The target is a response regulator receiver protein from Sediminispirochaeta, or possibly one domain of it. Its binding site is a largely hydrophobic helical surface, bordered by polar residues and a neighbouring loop and strand.

The target sequence is: MQTFILVEPNELFRLGLTLLFRSVGCEVFPVSSGGAAVALMYSREFYDGILMNSNLRTGVNAADAVSMIRSFSQVPILLFDATFHVRPYDSFCCESMPF

The binder is a 117-residue nanobody that starts as: QVQLQESGGGLVQPGGSLRLSCAASGSTSGLFVLGWYRQAPGKQRELVAAIDILGYTYYADSVKGRFTISRDNAKNTVYLQMNSLKPEDTAVYYCTAFNFLSGETYWGQGTQVTVSS

Co-folded model of the target and the binder:
């Protein structure tokens, strides 16, 4: 079973993504902020990846959250932007995307 | 822009049923998840039920087993069937939708549900 942290500030979208990933057999730990994602990473739980909205407006922004996580982990991180979701996947601008 | 119009609210006795409808119009491509929130006087708004584009559903614990959410994609309409209603279900019910193409959440104006003997 693949296990992900999901970082999405919008409650309804966060729930929708959680339902989607769980429907395909993934375990998802949804959080609303970059800081909460960093806190989960400190818990020493194993995660297969982090899915993070590139536009985190409150608290720690996405770039800083990635930098903090990279100081102690090489977990794969996928950044996404809801306003560009329909573009081809190779159009995502994410330095941490393994795909 | 997406417009959401609720209907079906009203006054009902405890133990009764109501069916809420929410019709979406406008730029409805990209509606990823639709749902219902409710807000009782003096309380915070809470998510009651949601349904995603694939048909998977969520229910708050307080309504699980009594409420059923469904959608009709041909009519761009989401429904909330509310059975075994209790006085604590009294609230304004708001239809909501997230559109992944716009990145925005849309809200209806709300419909009053009152459960009282």
């Amino acid at each position: 079973m693949q296990t992900f942290i999901l970082v999405e500030p919008n409650e309804l979208f966060r729930l929708g993504l959680t339902l989607l990933f769980r429907s395909v057999g993934c375990e998802v730990f949804p959080v609303s902020s970059g800081g909460a994602a960093v806190a989960l990473m400190y818990s020493r739980e194993f995660y297969d990846g982090i899915l993070m909205n590139s536009n985190l407006r409150t608290g720690v922004n996405a770039a800083d959250a990635v930098s903090m996580i990279r100081s102690f982990s090489q977990v794969p991180i996928l950044l996404f932007d809801a306003t560009f979701h329909v573009r081809p996947y190779d159009s995502f601008c994410c330095e941490s995307m393994p795909f | 822009q997406v417009q959401l119009q609720e209907s079906g609210g009203g006054l009902v006795q405890p133990g009764g049923s109501l069916r809420l409808s929410c019709a979406a119009s406008g730029s409805t491509s990209g509606l990823f998840v639709l749902g219902w929130y409710r807000q009782a006087p003096g309380k915070q708004r809470e998510l009651v039920a949601a349904i995603d584009i694939l048909g998977y559903t969520y229910y708050a614990d307080s309504v699980k087993g009594r409420f059923t959410i469904s959608r009709d994609n041909a009519k761009n309409t989401v429904y909330l069937q509310m059975n075994s209603l209790k006085p604590e279900d009294t609230a304004v019910y708001y239809c909501t939708a997230f559109n992944f193409l716009s990145g925005e959440t849309y809200w209806g104006q709300g419909t009053q549900v009152t459960v009282s003997s």

Residues are numbered sequentially along each chain, without an antibody numbering scheme. All structures and effects on binding are computed rather than measured.

In the starting model, F32 and V33 of the binder's CDR1 cover target L12, F13, G16, L17 and L20, while Y56 and Y58 of CDR2 meet target L15, L19 and S23. In CDR3, T96 and F98 gather around target N10, L12 and F13. Hydrogen bonds join binder T105 to target N10 and framework Y37 to target E11. Each variant is made from, and compared with, the best design so far, called the current lead.

D52V+T105N improves predicted binding and becomes the current lead. In CDR2, the aspartate only grazes target G16, L19 and L20, whereas valine packs against G16 and L19, plausibly a better match for this nonpolar surface. In CDR3, asparagine preserves the hydrogen bond to target N10. Neither mutation can be credited alone.

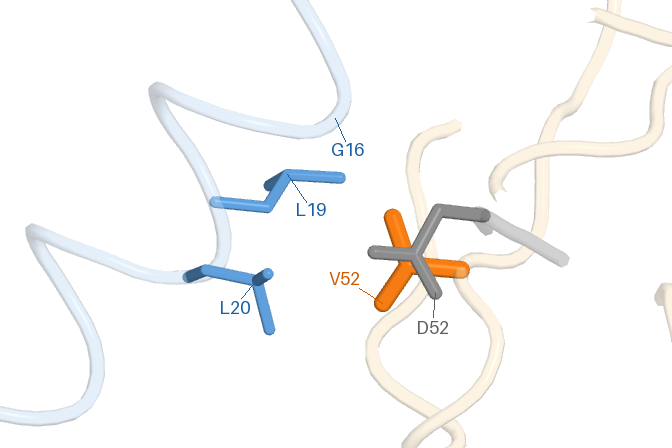
D52V is shown with target G16, L19 and L20, with the old side chain gray, the new one orange and target residues blue. These views use one predicted model apiece and draw its polar contacts as dashes; some don't hold up in repeat predictions, and the text doesn't count them.

Y58L+F98D underperforms badly in silico. It replaces the aromatic rings resting on target L15 and on target N10, L12 and F13, respectively, and no reliable pose emerges. Burying a charge at position 98 is a likely cost, although the smaller side chain at 58 may contribute.

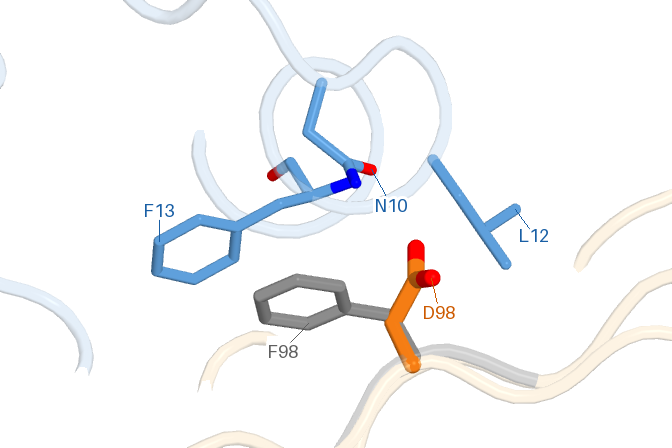
F98D is overlaid on the earlier design's pose, beside target N10, L12 and F13.

With L101N+G103L, predicted binding is essentially unchanged, and the lead stays. In CDR3, position 101 gives up a faint contact with target T83, while the new leucine at 103 settles against target A82 and T83. The added packing on this loop brings no net benefit.

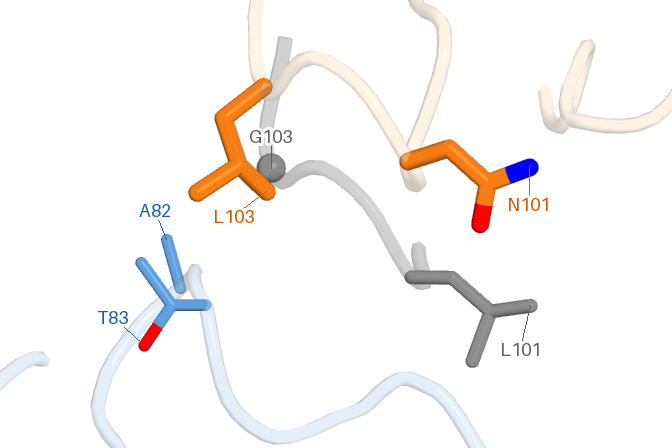
L101N and G103L are shown with target A82 and T83.

F98Y+G103N is predicted to be harmless but offers no gain, so it is not retained. Tyrosine covers target N10, L12 and F13 as phenylalanine does, and the asparagine reaches target A82. Binder Y37, L47 and T96 also close in on target L12, without shifting the result.

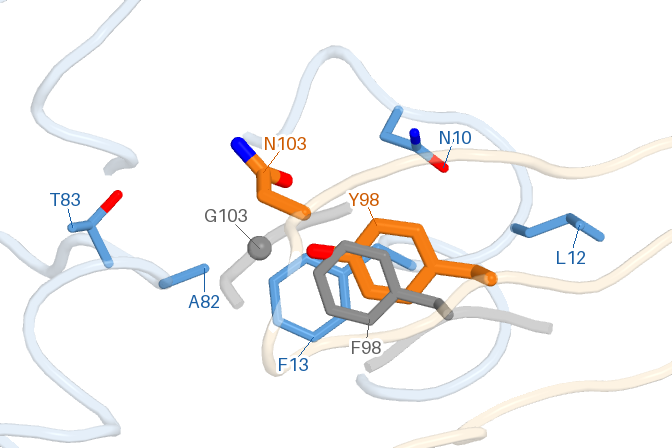
F98Y and G103N are shown with target N10, L12, F13, A82 and T83.

F100V performs about as well as the current lead in silico and is set aside. The CDR3 phenylalanine skims target A82 and T83, whereas valine lies against target F13. This new hydrophobic contact is apparently too modest to matter.

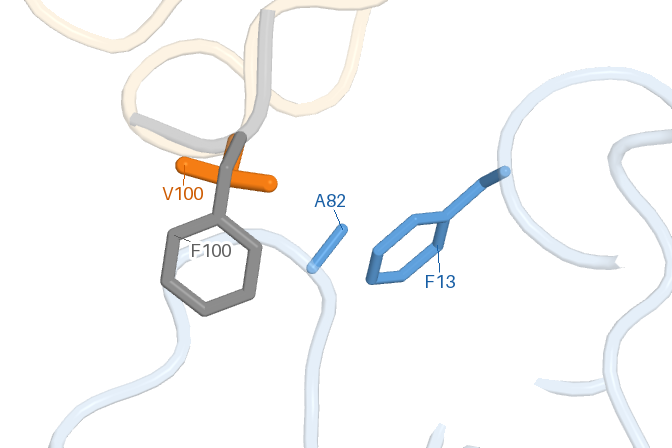
F100V is shown with target F13 and A82.

F32Y+E104I reduces predicted binding. In the lead, binder F32 sits among target F13, G16, L17 and L20, and binder E104 has no stable partner on the target. A hydroxyl may be poorly accommodated in that nonpolar patch, but the variant cannot be placed with confidence, and an effect of isoleucine on CDR3 remains possible.

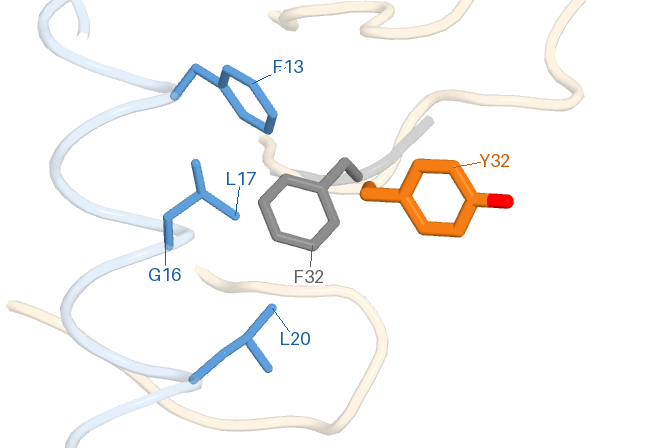
F32Y is shown with target F13, G16, L17 and L20.

Y56L+Y58W outperforms the current lead in silico and replaces it. Leucine at 56 gives up tyrosine's contact with target L20 and its hydrogen bond to S23, but packs against L19 and S23. Tryptophan at 58 spans target L15 and L19, where the lead's tyrosine reaches only L15. Better hydrophobic coverage of L19 may explain the gain, which belongs to the two CDR2 mutations jointly.

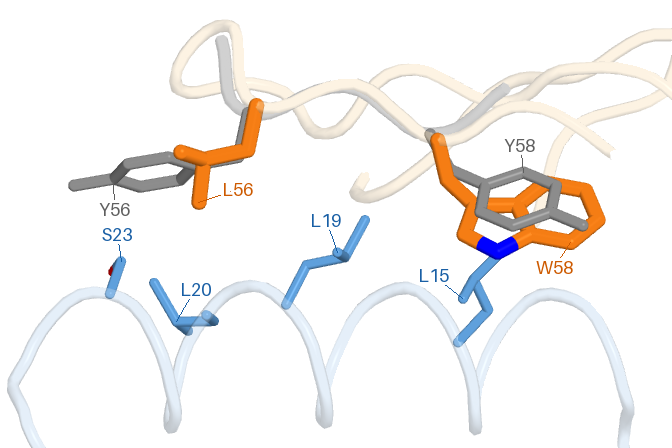
Y56L and Y58W are shown with target L15, L19, L20 and S23.

G35E+F98K is predicted to be very harmful. Binder G35 in CDR1 lies just within reach of target L12, and F98 rests on target N10 and F13. The variant has no trustworthy pose, but both mutations would bring charge toward hydrophobic side chains, so either could be responsible.

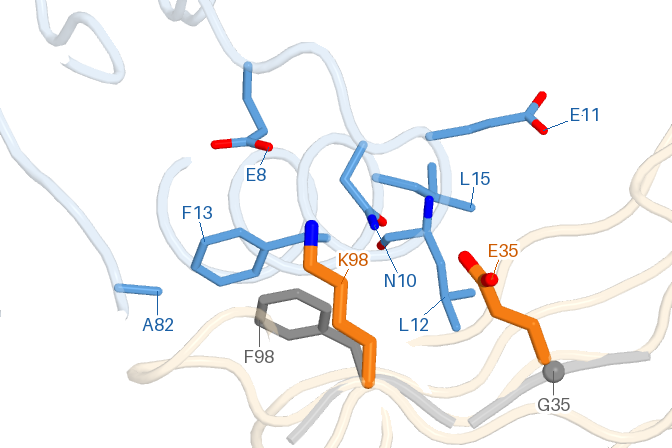
G35E and F98K are overlaid on the earlier design's pose, with target E8, N10, E11, L12, F13, L15 and A82.

F32H leaves predicted binding about the same and is not adopted. Histidine keeps none of phenylalanine's steady contacts with target F13, G16, L17 and L20. Binder V52 and L54 pick up L20, which may compensate. Despite its extensive packing, phenylalanine thus appears replaceable here.

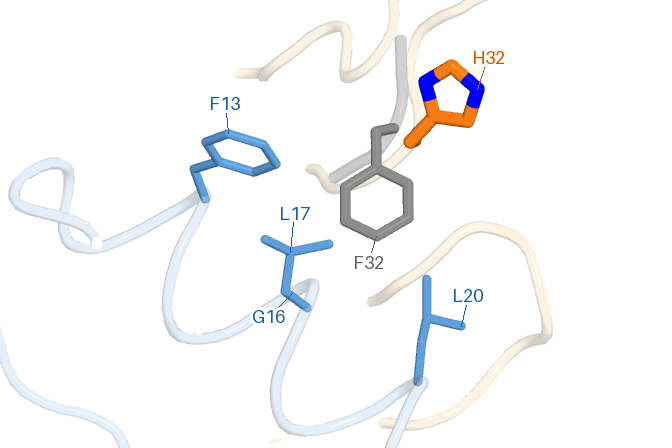
F32H is shown with target F13, G16, L17 and L20.

V52T+W58Y is neutral in silico, leaving the lead in place. Threonine holds target L19 but loses G16, and tyrosine holds target L15 but loses L19. This tolerance suggests that a small uncharged residue at 52 and an aromatic one at 58 suffice, and it cautions against crediting the earlier CDR2 gain to tryptophan alone.

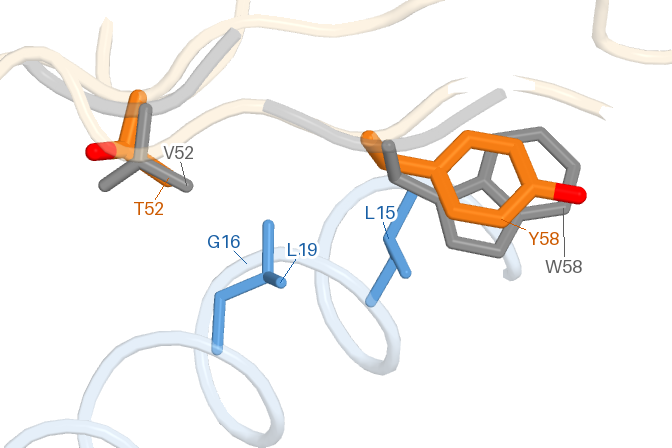
V52T and W58Y are shown with target L15, G16 and L19.

For G35S+S102R, predicted binding is reduced. Both before and after mutation, binder position 35 only brushes target L12, and position 102 in CDR3 only brushes target T83. Packing elsewhere even increases, so the contacts do not explain the loss.

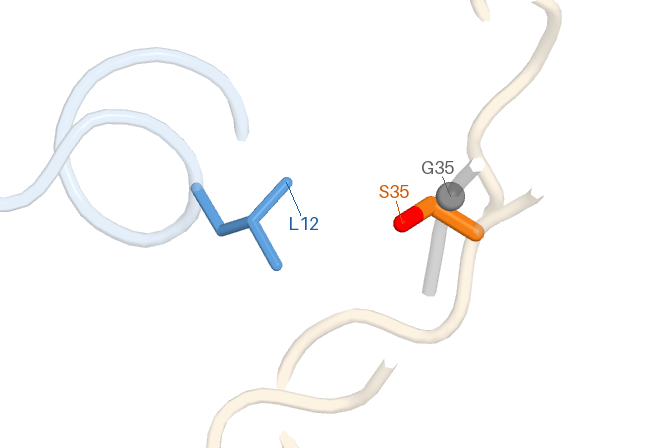
G35S is shown with target L12.

F100L is predicted to be helpful and is carried forward. Leucine exchanges a marginal contact with target A82 for packing against target F13 and F84. Valine, tested in an earlier lead, reaches F13 alone and gives no gain. Leucine may therefore have the length to bridge both rings, together with a shape that fits better than phenylalanine's.

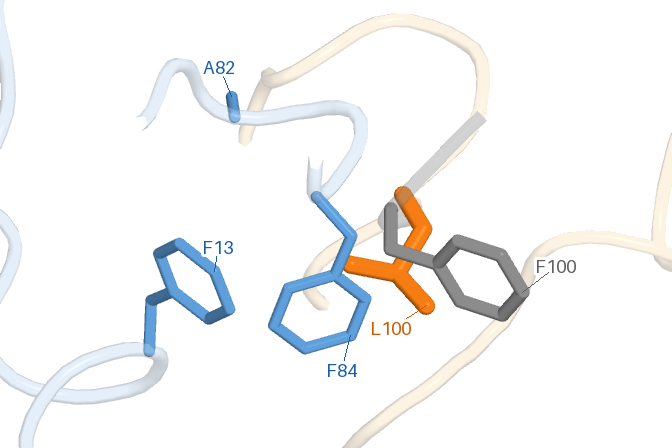
F100L is shown with target F13, A82 and F84.

W58D+S102T underperforms in silico. Aspartate still contacts target L15 and L19, but presents them with a small charged group in place of a broad ring. Binder V33 also loses target G16, and L47 loses target L12. Position 102 has no lasting target contact in either form, making W58D the likelier cause.

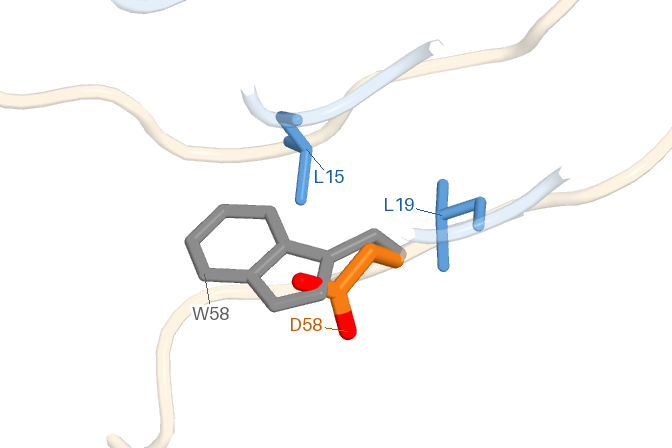
W58D is shown with target L15 and L19.

V33I is predicted to be harmful. Valine touches target L12 and G16, whereas isoleucine keeps only L12, and the adjacent binder F32 loses target L17. Because glycine lets a partner come close to the helix backbone, even one added methylene group may disturb the fit.

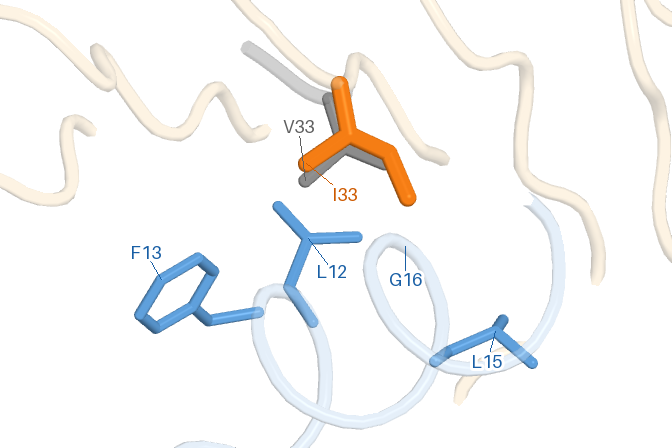
V33I is shown with target L12, F13, L15 and G16.

With N105S, predicted binding is sharply reduced. The hydrogen bond to target N10 disappears, and binder F32 comes away from target F13, G16 and L17. Since F32H sheds that packing without penalty, the hydrogen bond seems the more important loss. Both threonine and asparagine make this bond, which may help to seat the whole binder.

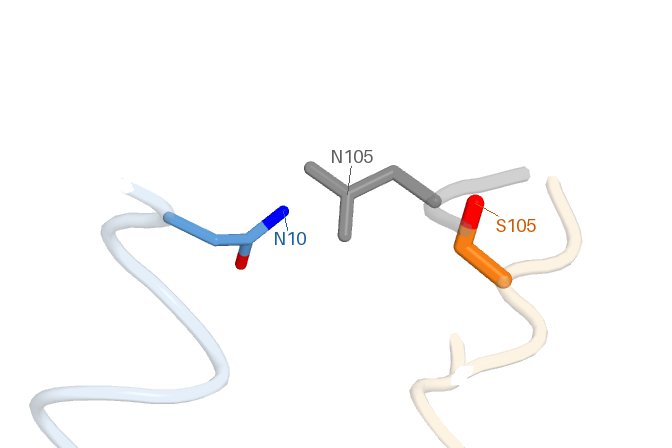
N105S is shown with target N10.

G35Q+L56F falls far below the current lead in silico. It enlarges both the glycine near target L12 and the leucine that lies against target L19, L20 and S23. Crowding is plausible, particularly at 35, since position 56 has already accommodated a tyrosine. With no dependable pose and two simultaneous mutations, the cause stays uncertain.

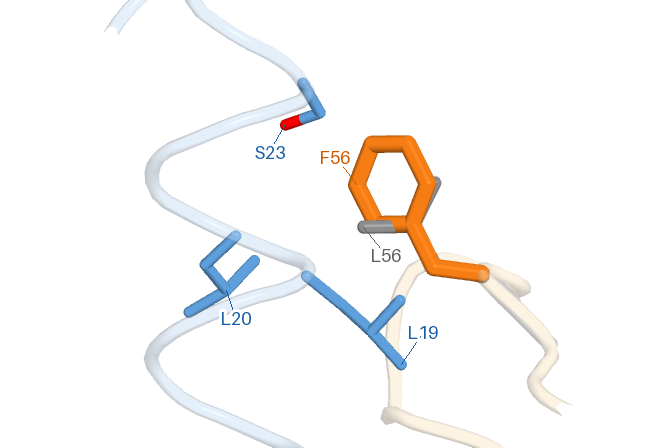
L56F is overlaid on the earlier design's pose, beside target L19, L20 and S23.

S102T alone makes no appreciable difference to predicted binding and is not kept. Neither serine nor threonine engages the target consistently. This strengthens the inference that aspartate accounts for the loss in W58D+S102T.

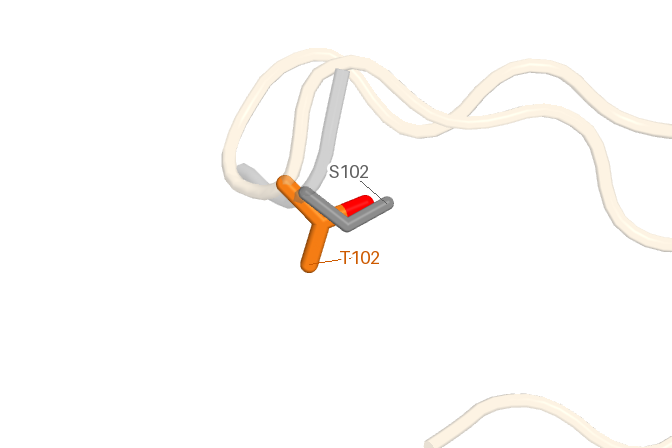
S102T is shown with no target residue close enough to be drawn.

F98Y alone improves predicted binding and joins the lead. The ring stays against target N10 and F13, while its new hydroxyl forms a hydrogen bond to the backbone of target A82, and binder T96 regains target L12. That bond is a plausible source of the gain, as it is absent from the neutral F98Y+G103N variant. Either G103N or the different lead could account for the contrast.

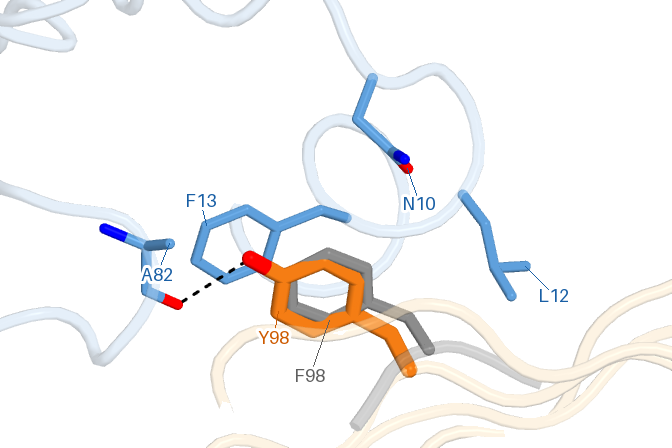
F98Y is shown with target N10, L12, F13 and A82.

The best design overall carries D52V+Y56L+Y58W+F98Y+F100L+T105N. It far outperforms the starting nanobody in silico, and its interface is predicted with confidence.

Its sequence is: QVQLQESGGGLVQPGGSLRLSCAASGSTSGLFVLGWYRQAPGKQRELVAAIVILGLTWYADSVKGRFTISRDNAKNTVYLQMNSLKPEDTAVYYCTAYNLLSGENYWGQGTQVTVSS

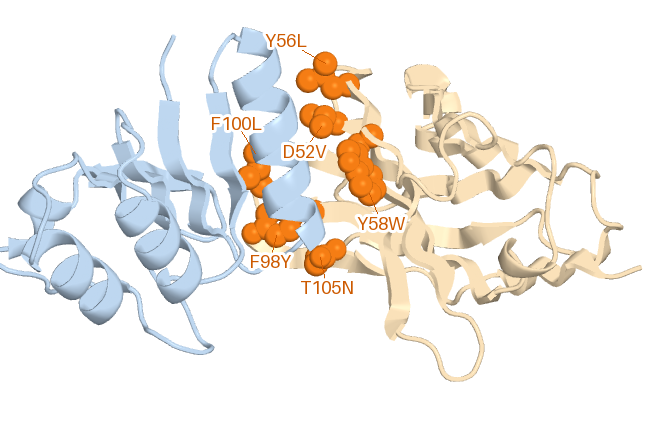
The whole final complex is shown with the target pale blue, the binder pale orange and the side chains that differ from the start as orange spheres.

Against this target, the predictions favor closely fitted hydrophobic coverage of the helix, with hydrogen bonds at its edge. In CDR2, that means a small uncharged residue at 52, leucine at 56 and an aromatic ring at 58, together covering target L15, G16, L19 and S23. In CDR3, they favor leucine at 100 against target F13, tyrosine at 98 to pack on F13 and reach the A82 backbone, and a residue such as asparagine at 105 that bonds to target N10. In CDR1, valine is preferred to isoleucine at 33, while position 32 accepts phenylalanine or histidine. Framework Y37 retains its bond to target E11, although its importance is untested.

The predictions disfavor losing the bond to target N10 and placing charge against the hydrophobic surface, as at binder position 58 and probably 98. Glycine is the safest choice at binder position 35, since every variant replacing it fares worse, though always with a second mutation. Changes at binder positions 101 to 104 offer no predicted gain.